This design run targets a cupin type-2 domain-containing protein from the Bacteroidota/Chlorobiota group; the sequence shown may be one domain of it.

Target sequence: MIVNNIFENLSDLDLSDEYIEKIFEGENVYVERIVSKAHCTKPGEWLKQELNEWVIVLSGRAVLSFEGEPDVKLKSGDYIFIPAHKLHRVKETSSEPNCVWLTFFFK

Starting binder, 81 residues: SREEAEETYRNFLPAMDEVTDGLFKKARSAVKKAAKKSKKSSKSKAKKKLKELDVMEAALRAFFAQAAEPMLAQMERMMAQ

The predicted pose of the binder on its target:
């Protein structure tokens, strides 16, 4: 029997870019653990995804920017819904502790 | 559009239910397998653990049901614009 822990082995990860792990894949949803160490979306770039995204910050902090809207600050325990095709970018993520996200993508 | 908003809302809880179902099915299977290989006292611990999983599952489903309400409110504001 193997027990997994979403916070386990964070120090072993290569965090030069965001670490992204798909931890569940179902018919109508998939779930990723994302670990970010001071990561931000490159200046001038925006993210747009085909699926709806519900995301919770499990550890650390982050700031998200949305086109034409105020920035959203997230701390551990905060969650937010990002509609499909909504332009957003990661403005800031923490590094001590690293920002750990759990993200649910669904249609 | 209004149709897209309604579909998103309708899809959220079934999607979260799929994750919850999968997670607790695996957790229960692991508890049952461990009990089959073990002494009698492990079977008693397994029954207690299965009850704990029932409580945790109900709590997670309730959490997602609550999380759906802010999502609906957000979608309604978007449609009013």
């Amino acid at each position: 029997m193997i027990v997994n822990n979403i916070f386990e082995n964070l120090s072993d990860l290569d965090l030069s870019d965001e670490y992204i792990e798909k931890i569940f894949e179902g018919e109508n949803v998939y779930v990723e653990r994302i670990v970010s160490k001071a990561h931000c979306t490159k200046p001038g770039e925006w993210l747009k995804q085909e699926l709806n995204e519900w995301v919770i910050v499990l550890s650390g902090r982050a700031v998200l920017s949305f086109e034409g809207e105020p920035d959203v600050k997230l701390k551990s325990g905060d969650y937010i819904f990002i509609p499909a095709h909504k332009l957003h970018r990661v403005k800031e993520t923490s590094s001590e502790p690293n920002c750990v996200w759990l993200t649910f993508f669904f249609k | 559009s209004r149709e897209e908003a309604e579909e998103t809302y309708r899809n959220f809880l079934p999607a979260m239910d799929e994750v919850t179902d999968g997670l607790f099915k695996k957790a229960r299977s692991a508890v049952k397998k461990a009990a089959k290989k073990s002494k009698k006292s492990s079977k008693s611990k397994a029954k207690k653990k299965l009850k704990e999983l029932d409580v945790m599952e109900a709590a997670l489903r309730a959490f997602f049901a609550q999380a759906a309400e802010p999502m609906l409110a957000q979608m309604e504001r978007m449609m009013a614009q």

The structures here are computed, and the changes in binding are a model's predictions, not laboratory observations.

## Trial 1: F12Y

The first variant carried one substitution, F12Y, in the binder's helix 1. It was a poorer predicted binder than the starting design, which therefore stayed the parent. F12 had packed against two target aromatics, W54 and F106. Tyrosine keeps the ring but adds a hydroxyl, and the model could no longer place the side chain with confidence. A likely reason is that this greasy spot has no good use for the added polar group.

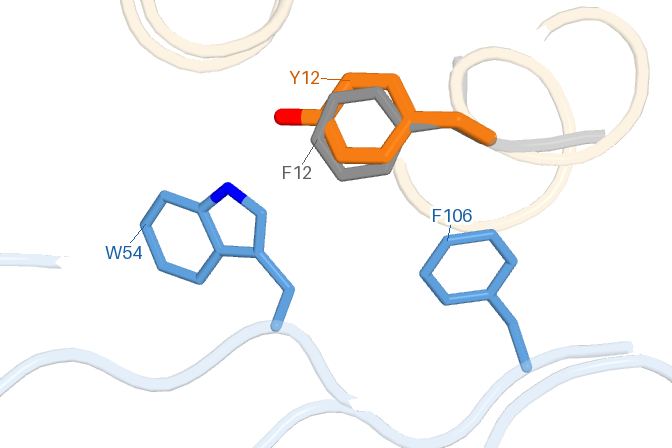
Close-up of F12Y, with the old side chain in gray, the new one in orange and target residues W54 and F106 in blue. Here and below, any dashes link polar atoms that lie close in one sampled model; the text follows the consensus of the predictions, so the two can differ.

## Trial 2: V19L

Further along helix 1, V19L exchanged one aliphatic side chain for a slightly larger one. By the score the variant was far inferior, and the parent did not change. V19 had sat among four hydrophobic target residues: F24, V29, V31 and F104. Leucine is just as greasy, yet its position came out uncertain. Since polarity barely changed, size is the likelier problem: the extra carbon may not fit among those four neighbors.

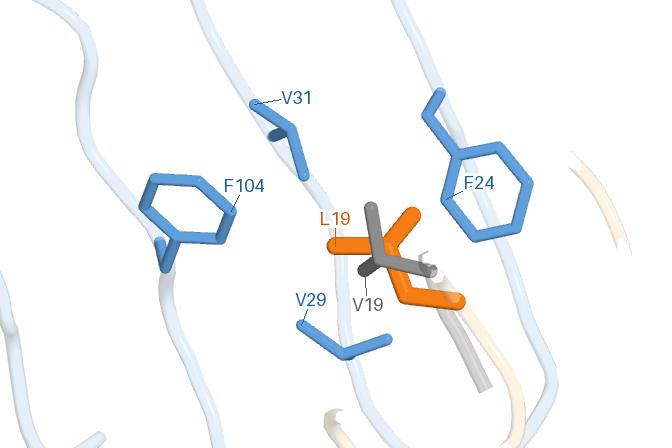
Close-up of V19L, laid onto the parent's pose, with target residues F24, V29, V31 and F104.

## Trial 3: Q74L

Q74L put a hydrophobic side chain in place of a polar one on helix 2. The model ranked this variant below the parent, so the substitution was dropped. Q74 had made only slight contact with F81 and P83 of the target, and L74 had no reliable placement at all. With so little contact to lose, the interface does not really explain the result.

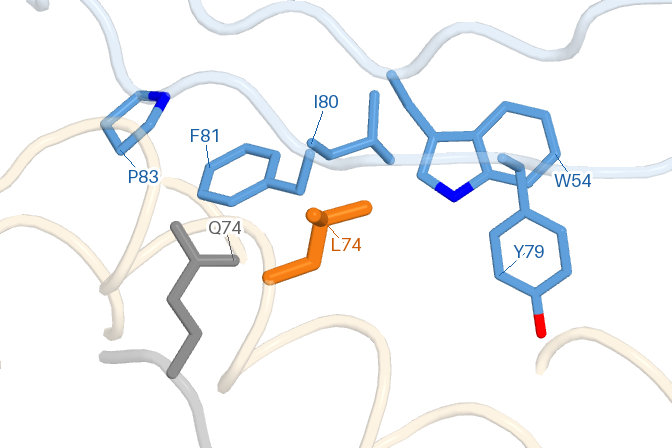
Close-up of Q74L, laid onto the parent's pose, with target residues W54, Y79, I80, F81 and P83.

## Trial 4: E7Q and P70R

Two substitutions came together here: E7Q on helix 1 and P70R on helix 2. The variant was a better predicted binder, and it became the new parent with both changes. Neither E7 nor Q7 held a steady contact with the target. P70 had none either, but R70 formed a hydrogen bond to the target's Y79. Nearby, the binder's A15 gained contact with N28 while V19 lost its contact with V31. The new hydrogen bond is a plausible source of the gain, though the pair was never split, so neither substitution can be credited alone.

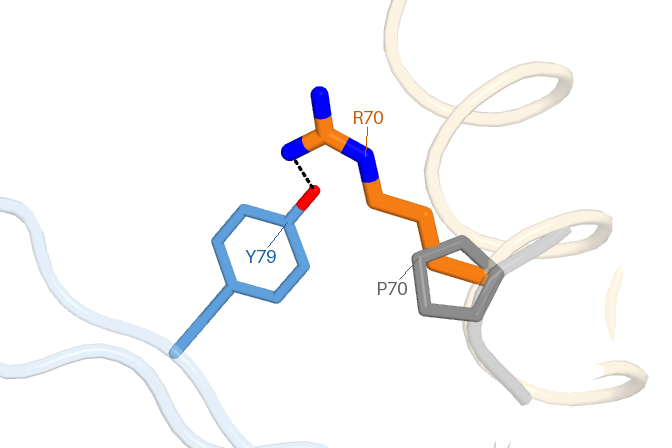
Close-up of P70R, with target residue Y79.

## Trial 5: N11Q

N11Q lengthened a side chain on helix 1 by one carbon and kept its amide. The result was a poorer predicted binder, and the parent from trial 4 was retained. N11 had packed on F106 and K107 of the target, and its side chain had also hydrogen-bonded to the backbone of K107. In the variant, Q11 had no dependable position. The chemistry is nearly the same in both residues, which suggests that the amide's reach matters here.

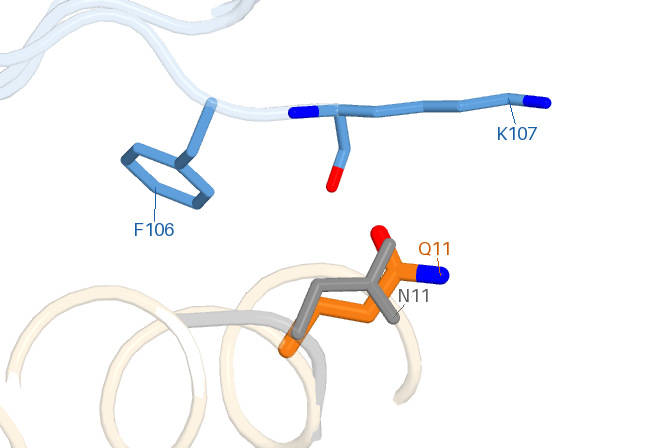
Close-up of N11Q, with target residues F106 and K107.

## Trial 6: E18Q and M78F

This variant combined E18Q on helix 1 with M78F on helix 2. It was inferior by the score, and neither substitution was kept. In the parent, E18 packed on F24, G26, E27 and V29 of the target, and its side chain hydrogen-bonded to the backbone of E27 and N28 and to the side chain of N28. M78 packed on P83 and K86. Both new side chains were poorly placed. Losing the charge at 18 may have weakened that hydrogen-bonding cluster, but the change at 78 could share the blame.

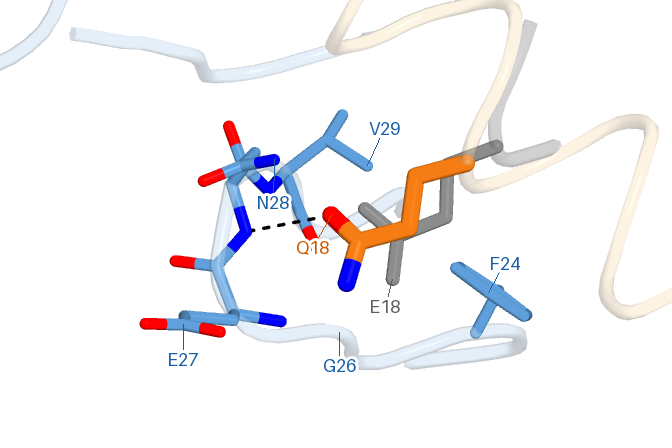
Close-up of E18Q, with target residues F24, G26, E27, N28 and V29.

## Trial 7: G22A

G22A added a single methyl group on helix 1. The variant was a better predicted binder than its parent and took over that role, so G22A joined E7Q and P70R. G22 had no steady contact with the target, whereas A22 packed on F24. The likely benefit is a small hydrophobic contact with an aromatic ring that the glycine, lacking a side chain, could not make.

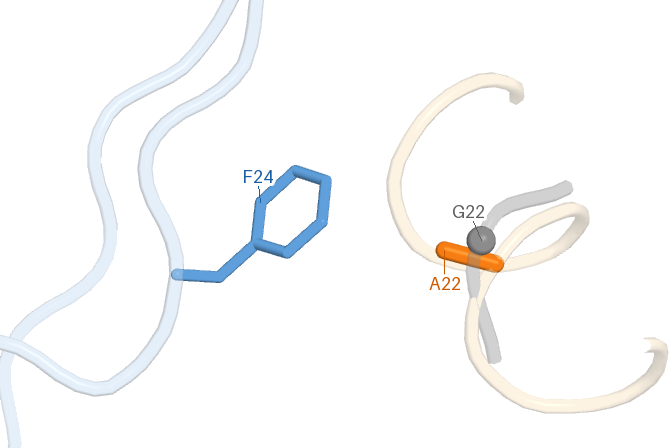
Close-up of G22A, with target residue F24.

## Trial 8: F63E

On helix 2, F63E replaced an aromatic ring with a negatively charged chain. The model judged the variant a poorer binder, and the parent stood. F63 had packed on the target's W54 and Y79; E63 kept no steady contact with either. The probable reason is simple: a charged carboxylate is a poor substitute for a ring against two aromatic neighbors.

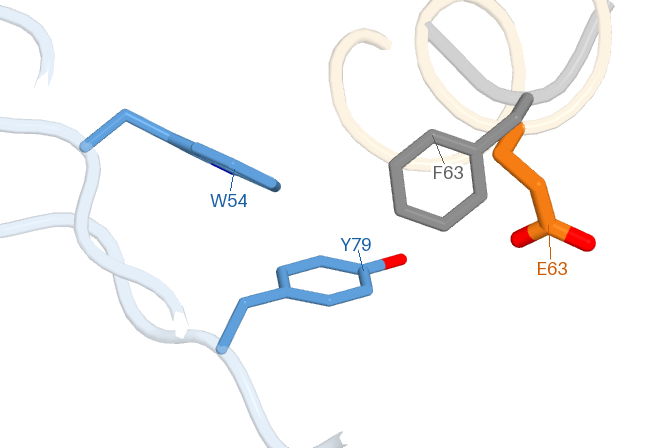
Close-up of F63E, with target residues W54 and Y79.

## Trial 9: A15L and A30E

Both substitutions in this variant fell on helix 1: A15L and A30E. The predicted binding was far poorer, and the parent was left as it was. A15 had packed on N28, V29 and F106 of the target, and A30 on M1. Neither L15 nor E30 could be positioned with confidence. Leucine may be too bulky for the spot alanine occupied, but this variant cannot show how much of the damage came from each change.

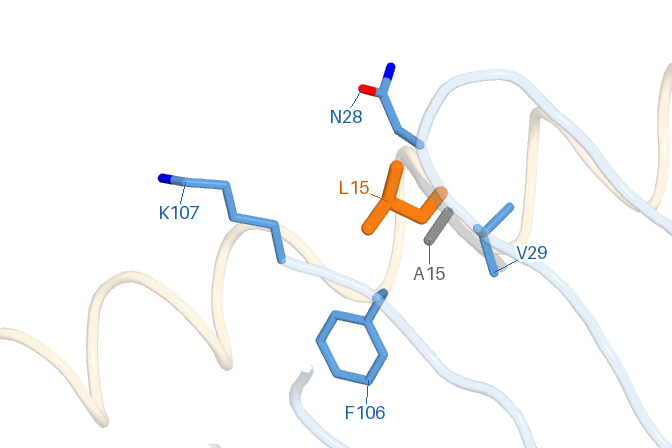
Close-up of A15L, with target residues N28, V29, F106 and K107.

## Trial 10: A22G and A34G

A22G and A34G, both on helix 1, each trimmed an alanine to glycine. By the score this variant was inferior to the parent, which kept both alanines. The first change undid the substitution from trial 7, and the contact with the target's F24 went with it. A34 had only grazed M1, and G34 did not touch the target steadily. The binder's F64 picked up a contact with F104, but that did not make up the difference. The lost methyl at 22 is a reasonable suspect, since adding it had helped, though A34G may have contributed.

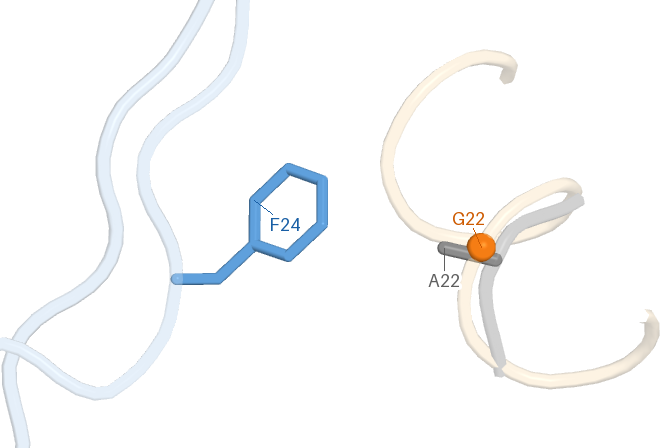
Close-up of A22G, with target residue F24.

## Trial 11: F64R and M71F

Here two helix 2 residues changed at once, F64R and M71F. The variant was a far poorer predicted binder, and the parent remained in place. F64 had packed on the target's W54, and M71 on F81 and F106. After the change, the model was unsure where either side chain belonged. Swapping an aromatic ring for a positive charge beside W54 probably hurt, but the share due to M71F is unknown.

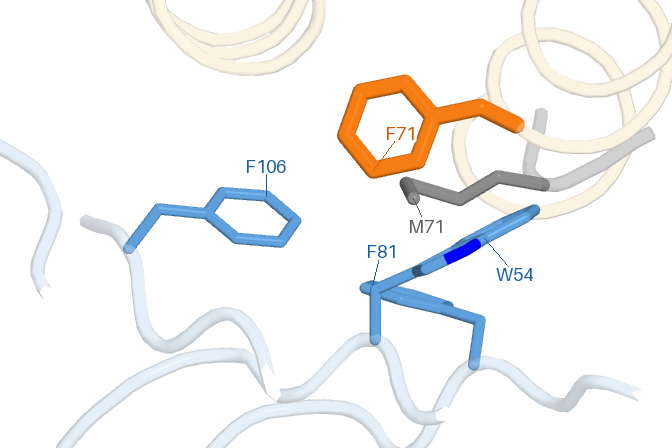
Close-up of M71F, with target residues W54, F81 and F106.

## Trial 12: A30M

A30M put a long, flexible hydrophobic side chain near the target's first residue. Predicted binding was about the same as the parent's, so the substitution was not adopted. A30 had packed on M1, and M30 did too. The extra length added no new target contact, which fits the flat result.

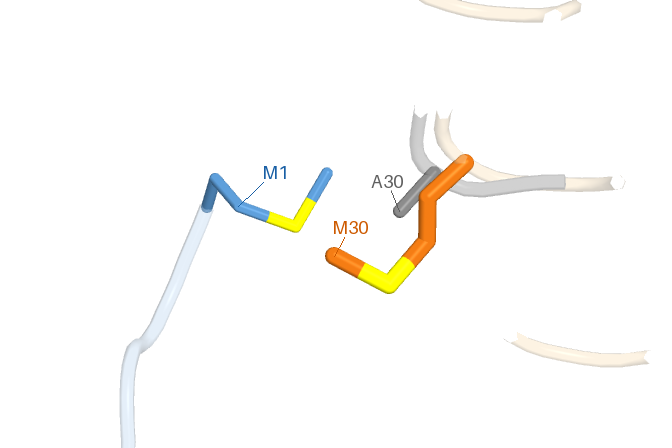
Close-up of A30M, with target residue M1.

## Trial 13: M16I and M71A

This variant paired M16I on helix 1 with M71A on helix 2. It ranked far below the parent, and both methionines stayed. M16 had packed on the target's F104, while M71 had packed on F81 and F106. Neither replacement settled into a trustworthy position. Alanine is much smaller than methionine and probably leaves the aromatics near 71 less well covered, but the two effects cannot be separated.

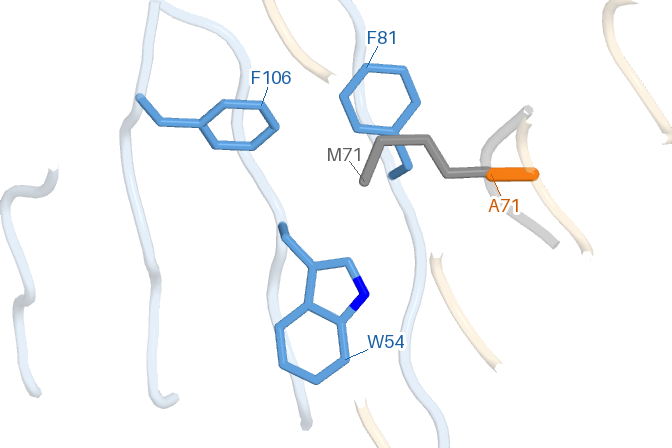
Close-up of M71A, laid onto the parent's pose, with target residues W54, F81 and F106.

## Trial 14: E18R

E18R reversed the charge at a helix 1 position, this time with no other change. The variant was a far poorer predicted binder, and E18 was retained. The glutamate had packed on F24, G26, E27 and V29 and had hydrogen-bonded to the backbone of E27 and N28 and to the side chain of N28. R18 had no confident placement. A positive charge might have been expected to suit the target's E27, but the likelier lesson is that arginine cannot stand in for glutamate in this hydrogen-bonding network.

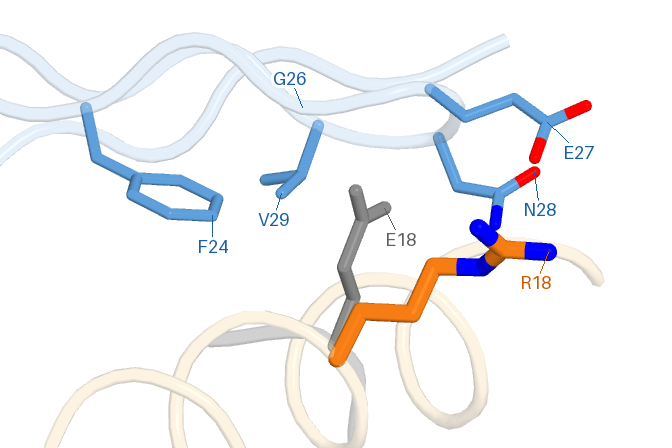
Close-up of E18R, laid onto the parent's pose, with target residues F24, G26, E27, N28 and V29.

## Trial 15: A22V and A67L

Two alanines were enlarged together, A22V on helix 1 and A67L on helix 2. The outcome was a far poorer predicted binder, and the parent kept both alanines. A22 had packed on the target's F24, and A67 on W54 and Y79. The larger side chains were both left without a clear position. Crowding is a fair guess at one or both sites, since the added bulk is hydrophobic like what it replaced.

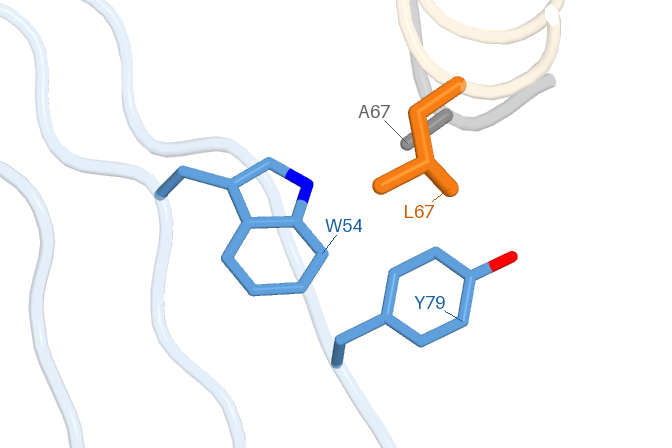
Close-up of A67L, with target residues W54 and Y79.

## Trial 16: A15V

A15V tested a modest increase in size at helix 1, on its own. By the score the variant was far inferior, and the parent was unchanged. V15 packed on the same target residues as A15 had: N28, V29 and F106. The contact list therefore does not explain the drop. Strain from the added bulk is a possible cause, and it would also fit the result with leucine at this position.

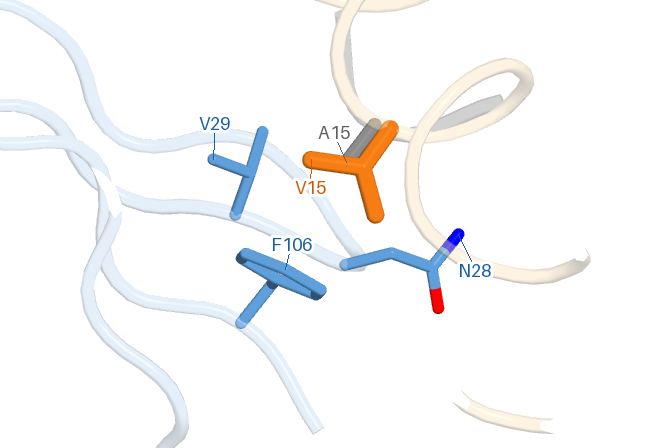
Close-up of A15V, with target residues N28, V29 and F106.

## Trial 17: M16Y and A67E

M16Y on helix 1 was combined with A67E on helix 2. This was a far poorer predicted binder, so neither substitution went forward. M16 had packed on the target's F104, and A67 on W54 and Y79. Y16 and E67 both lacked a reliable pose. A charged side chain is an unpromising partner for the aromatic pair near 67, though the tyrosine may have done as much harm.

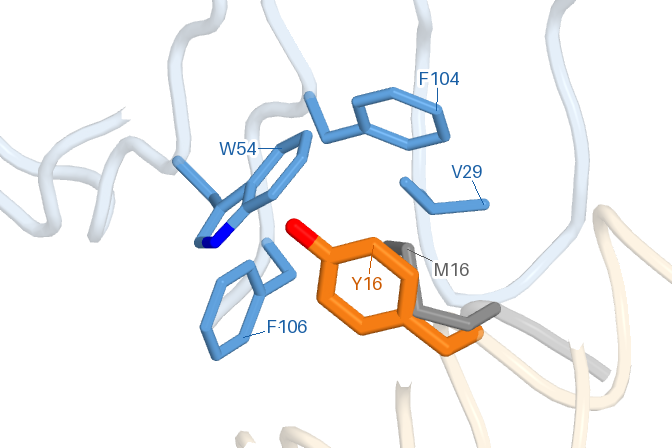
Close-up of M16Y, with target residues V29, W54, F104 and F106.

## Trial 18: N11Q

N11Q was tried a second time, now on a parent that also carried G22A. The variant was again a poorer predicted binder, this time by a wide margin, and N11 stayed. Here the model did place Q11, which still packed on F106 and K107 of the target. What vanished was the hydrogen bond to the backbone of K107, along with a contact between the binder's M71 and F106. The missing hydrogen bond is the likeliest reason for the drop.

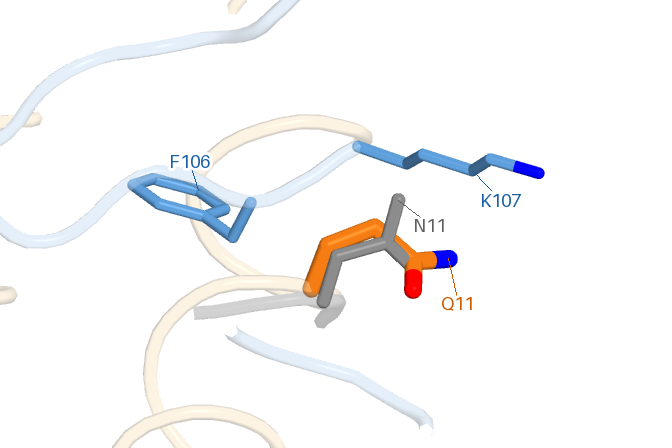
Close-up of N11Q, with target residues F106 and K107.

## Trial 19: P14E

P14E replaced a proline within helix 1 with a glutamate. It was a far better predicted binder than its parent and became the new one. P14 had only brushed the target's N28, whereas E14 packed on it; the neighboring A15 gave up its own contact with N28. That exchange looks too small to account for such a large gain. Part of it may come from removing a proline, which fits poorly inside a helix.

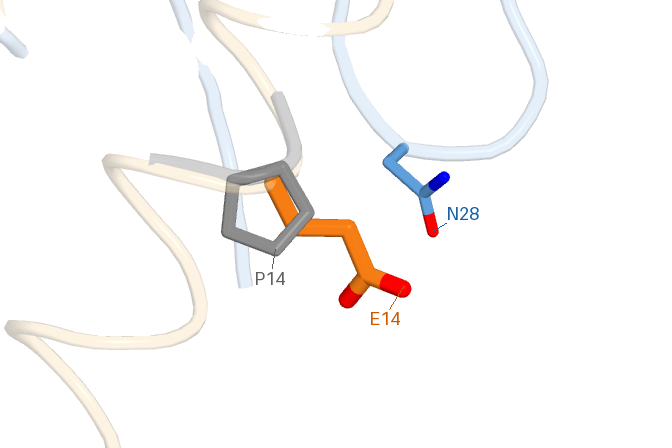
Close-up of P14E, with target residue N28.

The variant from trial 19 was the best of the run, and by prediction far better than the starting design. It carries E7Q, P14E, G22A and P70R.

Final binder: SREEAEQTYRNFLEAMDEVTDALFKKARSAVKKAAKKSKKSSKSKAKKKLKELDVMEAALRAFFAQAAERMLAQMERMMAQ

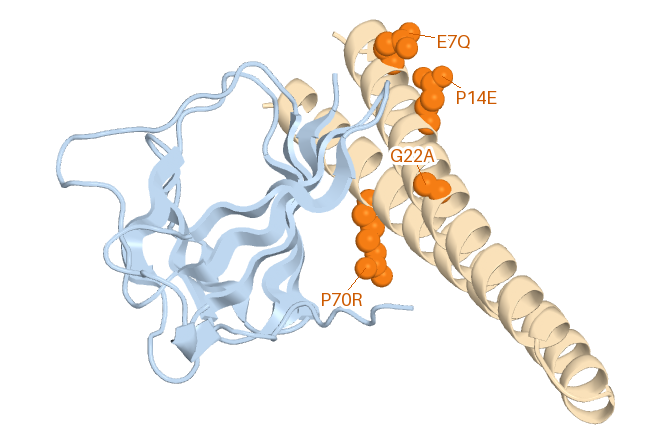
The whole final complex, with the target in pale blue, the binder in pale orange, and the side chains that differ from the start (E7Q, P14E, G22A and P70R) as orange spheres.

## What this target wants from a binder

The predictions favor a greasy core with polar contacts at its edge. On helix 1, F12 covers W54 and F106 and does best without a hydroxyl. V19 sits against F24, V29 and F104, where even leucine was too much. On helix 2, F63 needs to stay aromatic against W54 and Y79, since glutamate lost both contacts.

Small residues matter just as much. Position 15 favors alanine: valine alone was far worse, and leucine failed alongside another change. Position 22 favors alanine over glycine, while valine there failed only in a pair. A67 also looks best small and uncharged, but both of its replacements were tested in company. The same caution applies to F64, M16, M71 and M78, whose original side chains were never beaten.

The polar contacts are exacting. N11 should keep its hydrogen bond to the backbone of K107, which glutamine did not reproduce. E18 should remain glutamate to serve E27 and N28; arginine alone was far worse, and glutamine failed in a pair. Glutamate at 14, beside N28, brought a large predicted gain, and arginine at 70 may help through Y79, though it arrived with E7Q.

The things to avoid are extra bulk at tight positions, charge against the aromatic patch, and near-matches for N11 or E18. Position 30, by contrast, appears tolerant of a larger hydrophobic side chain, but gains nothing from it.